The binder covered a helical patch on a site-specific integrase from Aliarcobacter butzleri, a surface where exposed hydrophobic side chains lay among charged and polar ones. The design was a 67-residue minibinder that faced this patch with its third and fourth helices and the loop between them. All structures here were computed, and every statement about binding is a prediction from the modeled interface, not a measurement.

Target sequence: MKKKKFTKIRENITEVEYQKLLIYLNGKEDLTTNTKNNLRKTFILLFFTGMRVNEVKQLKIKDINIIFEKEELIIVTHKTRKERKLFFSKEAIKQIKKHFVFDDNSKDEDFIITTKGNPLKTPNSSTFIAKVNSFIQEVLGHRYSSHSFRAE

Starting binder: SRARELYRRGLEVAERDVESARRLREELKGDASEPARLLAGPSRLWVVEDDYERYIEVVRLFYEDAQ

Here is the predicted structure of the unmutated complex.
């Protein structure tokens, strides 16, 4: 159990580093509003829930409603089609509610990560993952990636 | 360190009142150093209800983390 010191190429994201990502993202002037919203939602979910980027990208409003109601979600792993059950603490749900604002016009099948703000379309997975990792590395350095949000 | 001292000042000002914190953030807006940018970068997430208390918590985290 002594692997936590000098053994890793990448670092776990601390709350300080998470807050830096949000602050720098908010001040980024060369990103569209839609891109900023996609990245913000992604960082919140990665930090508070431990989800993977490709799992976040597939989420729809109905999934968020299930999380709020049942504090759990069953997702299907894209590559293997196997189910993964996620549990969400009340604190994680509180933070998602605080930082995600969904209007009354949102529909169950709407994506939360959208292409050009179109709720029916989500961006290409590899392109979005690259964009997430590029921003993380810009702010925190190339030892970091979306995997840095996961302890293991 | 200079970063820690700036965060300390930022924390003291923020705990005092929101207008003093706003004035400090405006003072620092042209400063390119990371601590100044982190103190001067208000977020819409921090201006929603109860977000000022959250701003204080975030500044405290930066202060405690700074060397």
């Amino acid at each position: 159990m002594k692997k936590k010191k000098f053994t890793k190429i990448r670092e776990n994201i601390t709350e300080v580093e998470y807050q830096k990502l949000l602050i720098y993202l908010n001040g980024k002037e060369d990103l569209t509003t839609n891109t900023k919203n996609n990245l913000r939602k992604t960082f919140i979910l990665l930090f508070f829930t431990g989800m993977r980027v490709n799992e976040v990208k597939q989420l729809k409003i109905k999934d968020i409603n299930i999380i709020f109601e049942k504090e759990e979600l069953i997702i299907v792993t894209h590559k293997t089609r196997k189910e993964r059950k996620l549990f969400f603490s009340k604190e994680a749900i509180k933070q998602i509610k605080k930082h995600f604002v969904f209007d009354d016009n949102s529909k169950d099948e709407d994506f939360i990560i959208t292409t050009k703000g179109n709720p029916l379309k989500t961006p290409n997975s590899s392109t979005f993952i690259a964009k997430v990792n590029s921003f993380i590395q810009e702010v925190l350095g190339h030892r970091y990636s979306s995997h840095s949000f996961r302890a293991e | 360190s200079r970063a820690r001292e700036l965060y300390r000042r930022g924390l003291e000002v923020a705990e005092r009142d929101v207008e003093s914190a706003r004035r400090l953030r405006e003072e620092l807006k042209g400063d390119a150093s990371e601590p100044a940018r982190l103190l001067a970068g208000p977020s819409r997430l921090w201006v929603v209800e109860d977000d000022y208390e959250r701003y204080i918590e975030v500044v405290r985290l930066f202060y405690e983390d700074a060397q």

At the outset, the binder's third helix lay against target K20, I23, Y24 and N26, while its fourth covered E15, V16, Q19, K20 and I23. Salt bridges joined binder E34, D51 and R54 to target K20, K98 and E15, respectively. The starting design served as the first running best.

## Trial 1: L38S

Binder L38, on the third helix, packed against target K20, I23 and Y24. With serine there, the design was far less likely to bind, by the model, and no reliable pose emerged. A small hydroxyl side chain probably could not replace leucine's nonpolar contact with the isoleucine, the tyrosine ring and the lysine stem.

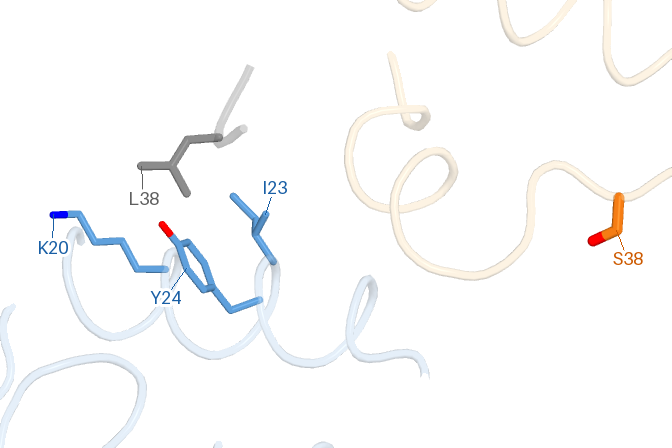
L38S overlaid on the earlier pose near K20, I23 and Y24, with the old side chain gray, the new one orange and target residues blue. Dashes in these pictures mark polar contacts in a single prediction; the discussion ignores those that don't recur across predictions.

## Trial 2: L45K

Further along the third helix, binder L45 only grazed target L22. Lysine was predicted to diminish binding sharply, leaving the complex without a dependable placement. So light a contact hardly explains that, although the leucine may have supported the binder's own fold, or the charge may have been unwelcome beside L22.

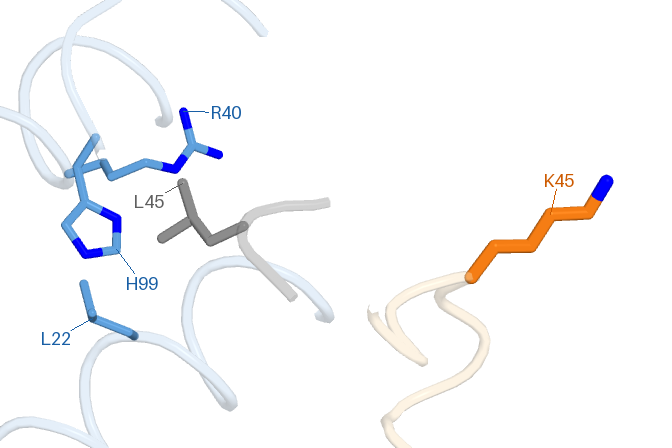
L45K superimposed on the earlier pose, with target L22, R40 and H99.

## Trial 3: F62W

Binder F62 reached from the fourth helix to target V16, Q19, K20 and I23. The tryptophan variant was far inferior by the score and could not be docked with confidence. The site seemed to fit a phenyl ring closely, so aromatic character alone was not enough.

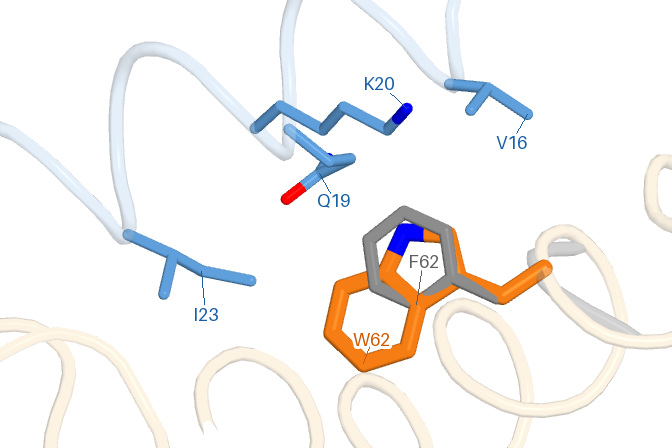
F62W placed on the earlier pose among target V16, Q19, K20 and I23.

## Trial 4: D51E

In the connecting loop, binder D51 formed a salt bridge with target K98. Glutamate made binding much less likely, by the model, and the pose became uncertain. Since the charge was unchanged, the extra methylene probably misplaced the carboxylate or disturbed a loop shape that aspartate favored.

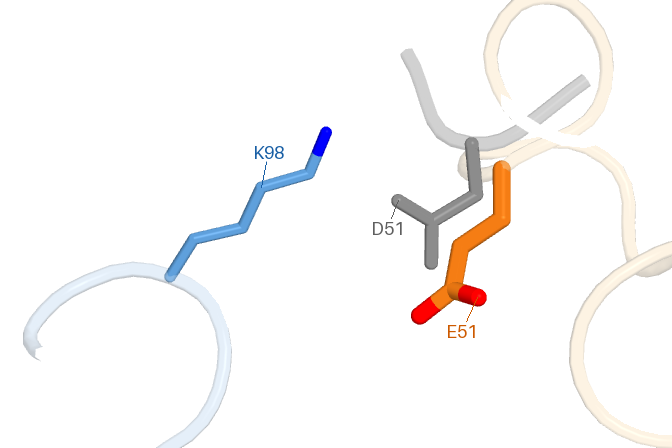
D51E overlaid on the earlier pose beside target K98.

## Trial 5: R54Y

Binder R54, on the fourth helix, paired with target E15 through a salt bridge. Tyrosine was predicted to boost binding, and this variant became the running best. The bridge was gone, and Y54 hydrogen-bonded to target Q19 instead. A fairly rigid ring with a polar tip may have suited the spot better than a flexible arginine, whose exposed ion pair had to compete with water.

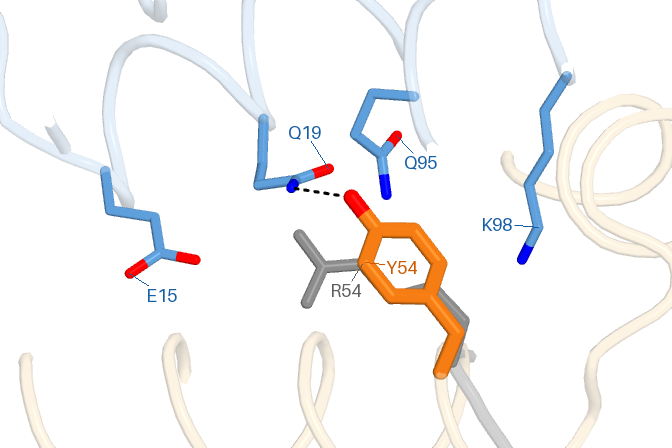
R54Y with target E15, Q19, Q95 and K98.

## Trial 6: L61Y

In the running best, now carrying Y54, binder L61 rested on target E15 and V16 from the fourth helix. A tyrosine here proved far inferior by the score, with no trustworthy arrangement of the chains. The longer, stiffer ring may have crowded the target helix where leucine had fitted against the valine.

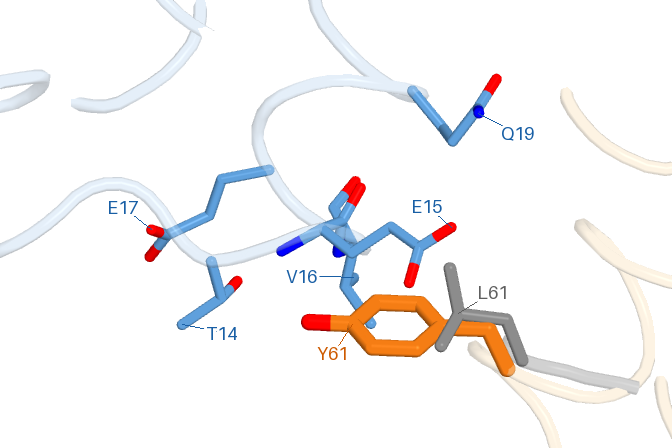
L61Y on the earlier pose, with target T14, E15, V16, E17 and Q19.

## Trial 7: L38Q

Binder L38 still lay against target K20, I23 and Y24. The model rated the glutamine variant far less likely to bind and did not settle on a pose. Glutamine restored much of the bulk that serine lacked, which suggested that the position needed leucine's hydrophobicity or branched shape as well as its volume.

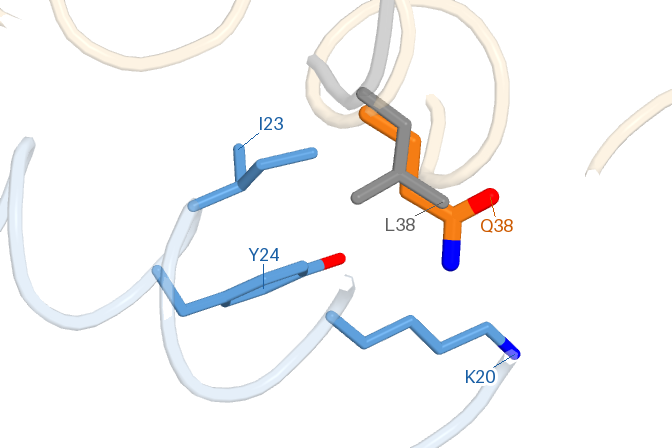
L38Q superimposed on the earlier pose by target K20, I23 and Y24.

## Trial 8: R37F

Next door on the third helix, binder R37 leaned on the ring of target Y24. Phenylalanine was predicted to diminish binding greatly, and no convincing complex formed. Arginine can lay its long chain and flat, charged tip along an aromatic ring while staying hydrated, an arrangement that a phenyl group perhaps could not reproduce.

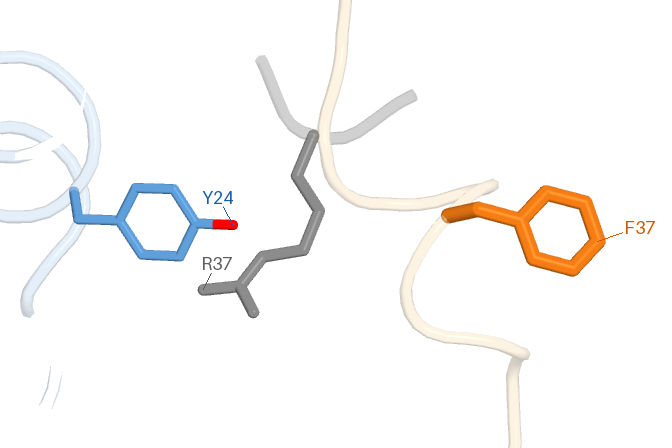
R37F placed on the earlier pose next to target Y24.

## Trial 9: R37N

The same contact between binder R37 and target Y24 was at stake with asparagine. By the score this variant was far inferior, and its placement was unreliable. With both an aromatic and a short polar replacement faring badly, the likely requirement was arginine's reach, its positive charge, or both.

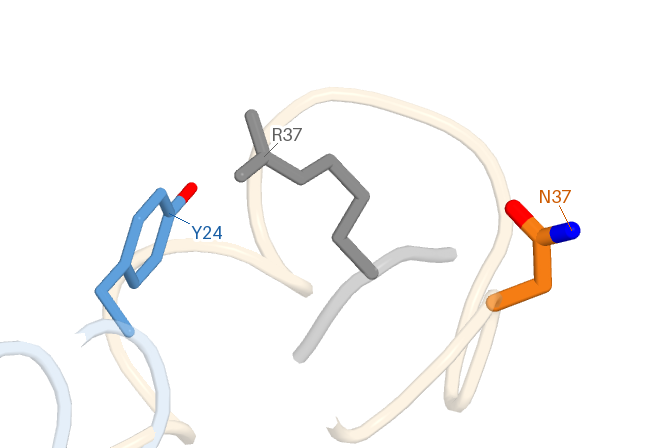
R37N overlaid on the earlier pose next to target Y24.

## Trial 10: V58F

Binder V58, midway along the fourth helix, sat against target Q19. Binding became far less likely with phenylalanine, by the model, which found no secure pose. The helices probably approached too closely here to admit a ring.

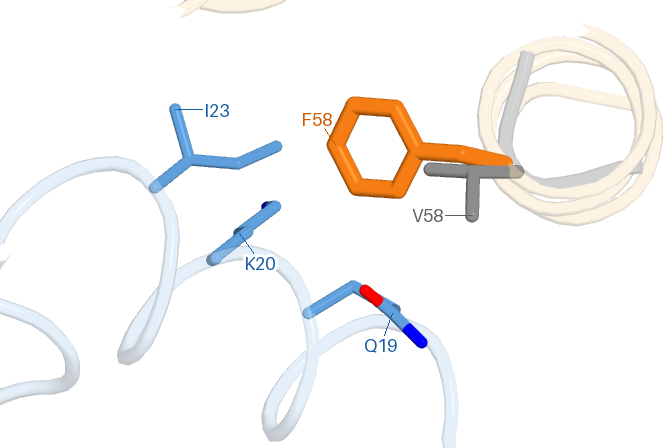
V58F on the earlier pose, facing target Q19, K20 and I23.

## Trial 11: V48D

Binder V48, late in the third helix, had no lasting contact with the target. Aspartate was predicted to diminish binding, so the running best stood. D48 made no stable contact either, leaving the interface with no explanation to offer. The charge may have upset local packing within the binder.

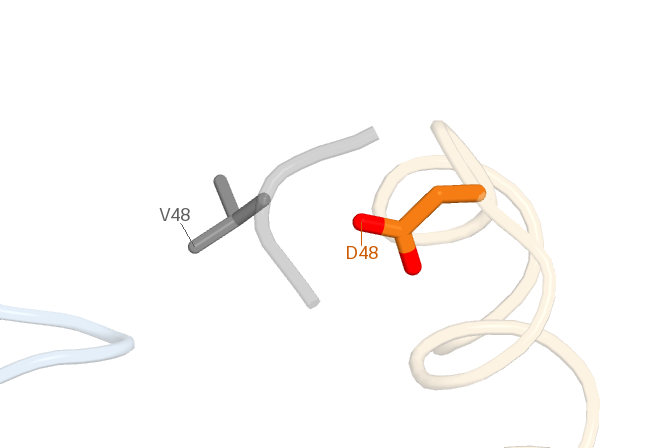
V48D with the old binder laid onto the new pose and no target residue close enough to draw.

## Trial 12: V58L

Leucine was a modest enlargement of binder V58, which packed on target Q19. The result was far inferior by the score, and the model could not place the binder reliably. Together with the phenylalanine result, this pointed to a tight space suited to a compact side chain, where even one more carbon seemed too much.

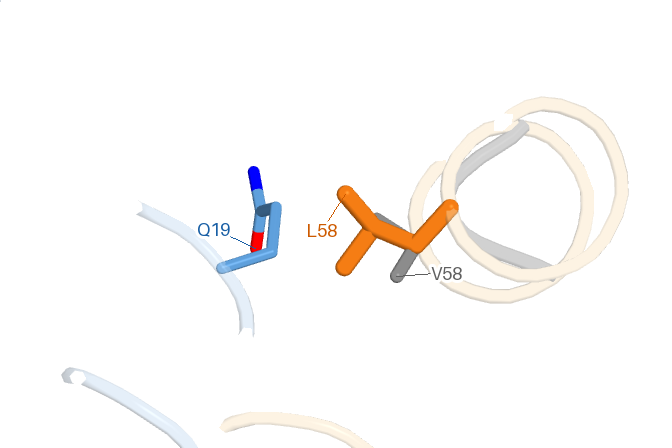
V58L superimposed on the earlier pose against target Q19.

## Trial 13: P42A

Binder P42, within the third helix, only brushed target I23 in the running best. Alanine was predicted to boost binding greatly, and the design carrying R54Y+P42A became the running best. A42 touched I23 just as lightly, but the pose shifted: binder Y54 gained packing against target Q19 and K98, and binder L61 reached Q19. Proline lacks the backbone amide hydrogen that a regular helix uses, so replacing it may have relaxed the third helix and let the fourth seat more closely.

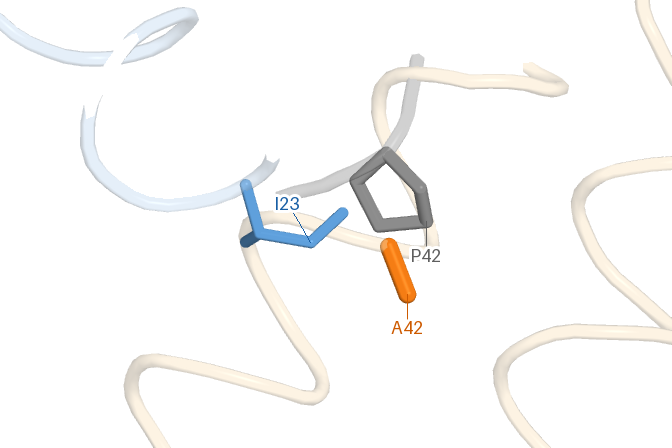
P42A beside target I23.

## Trial 14: R8A

Binder R8 belonged to the first helix and had no persistent contact with the target. With alanine the design was about as likely to bind, by the model, and the mutation was not carried forward. A8 also stayed clear of the target, consistent with a position that contributed little to the interface.

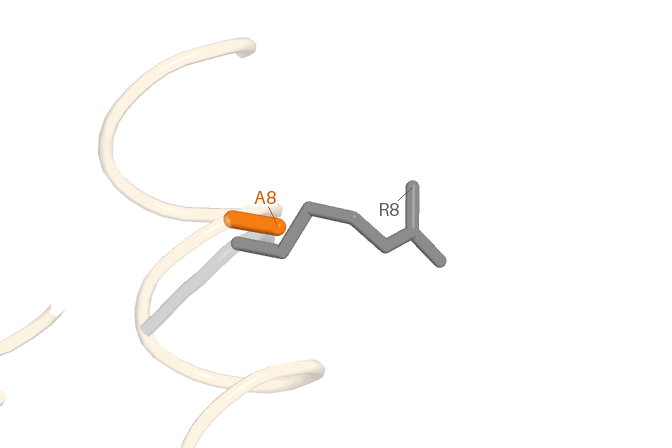
R8A, with no target residue near enough to be drawn.

## Trial 15: L38K

In the shifted pose, binder L38 packed against target K20 and Y24. Lysine was predicted to diminish binding severely and gave no credible docking. It would have brought a positive charge close to K20, but the losses with neutral serine and glutamine suggested a shared cause, the removal of a branched hydrophobic side chain.

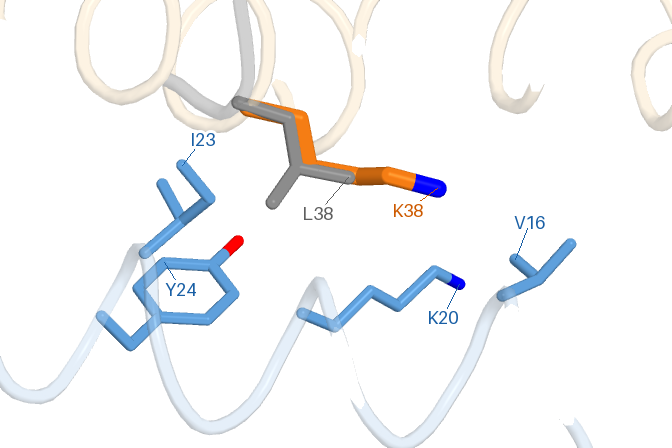
L38K placed on the earlier pose near target V16, K20, I23 and Y24.

## Trial 16: R44Q

Binder R44 sat on the third helix without steadily engaging the target. Glutamine was essentially equivalent by the score, and the running best kept its arginine. Q44 formed no regular contact either, so this position apparently did not depend on a positive charge.

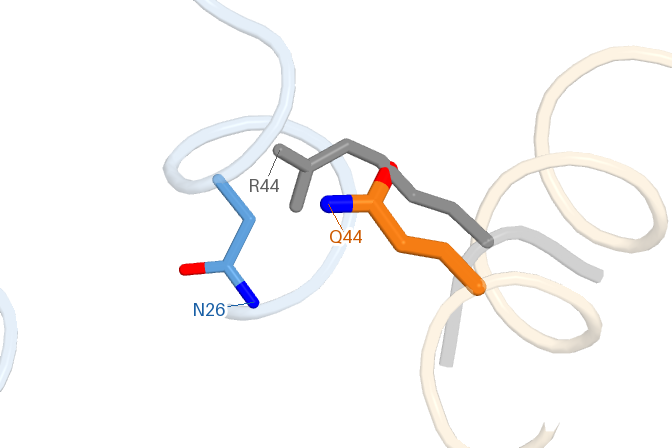
R44Q in the vicinity of target N26.

## Trial 17: Y54M

By now binder Y54 hydrogen-bonded to target Q19 and packed against Q19, K98 and H99. Methionine left the design less likely to bind, by the model, and was not kept. M54 retained only the packing on K98. Like the original arginine, it was long and flexible, and it probably lacked the broad ring and well-placed hydroxyl that let tyrosine span these residues.

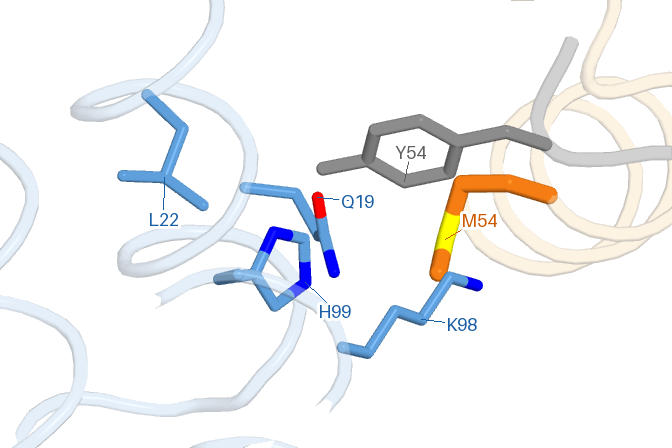
Y54M with target Q19, L22, K98 and H99.

## Trial 18: F62M

Binder F62 remained nestled among target V16, Q19, K20 and I23. The methionine variant was inferior by the score. M62 still reached the same residues but only skimmed them. With the bulkier tryptophan also disfavored, phenylalanine appeared to supply the size and flat shape that filled this site.

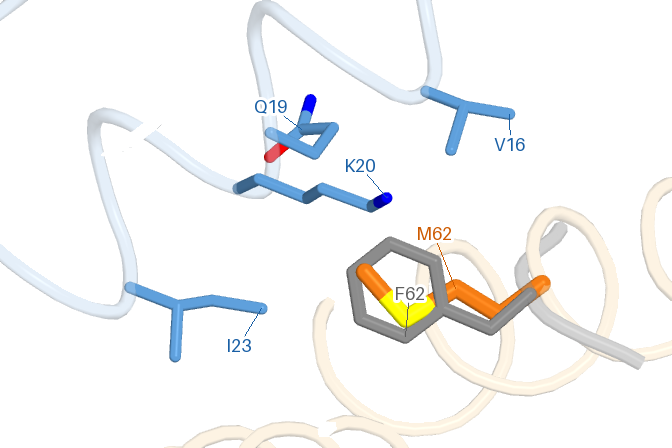
F62M among target V16, Q19, K20 and I23.

## The final design and what the target favors

The best design overall carried R54Y+P42A. It was far more likely to bind than the starting design, by the model, and its interface was predicted with confidence.

Final binder: SRARELYRRGLEVAERDVESARRLREELKGDASEPARLLAGASRLWVVEDDYEYYIEVVRLFYEDAQ

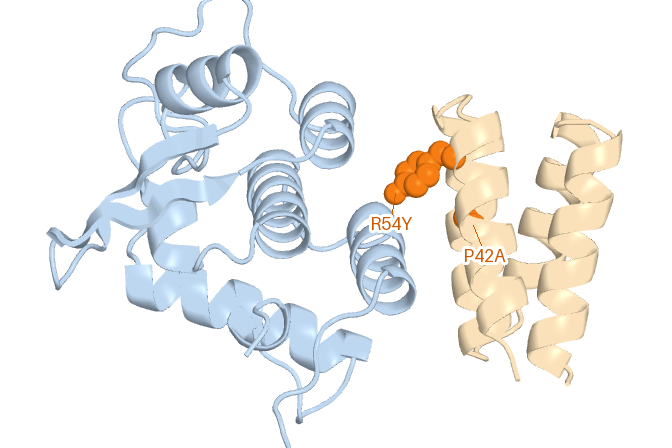
The whole final complex, with the target pale blue, the binder pale orange and the side chains that differ from the start as orange spheres.

The predictions favored closely fitted nonpolar side chains along the target helix that carries V16, Q19, K20, I23 and Y24. On the binder, that meant phenylalanine at 62, leucine at 38 against K20 and Y24, leucine at 61 against E15, V16 and Q19, and a compact valine at 58 against Q19. Larger residues at 58, 61 and 62 were disfavored, as were methionine at 62 and polar or charged residues at 38.

Around this core, the model preferred tyrosine at binder position 54 to link target Q19, K98 and H99, arginine at 37 to lie on Y24, and the short aspartate at 51 to pair with K98. Binder E34 bridged to target K20 and binder D65 packed on V16, though neither was varied. Binder E57 sat near the like charge of target E15, an untested possible liability.

Positions with little direct contact also shaped the predictions. Alanine was strongly favored over proline at binder position 42, probably through helix geometry, while lysine at 45 and aspartate at 48 were changes to avoid. Positions 8 and 44 tolerated the replacements tried, with no predicted gain.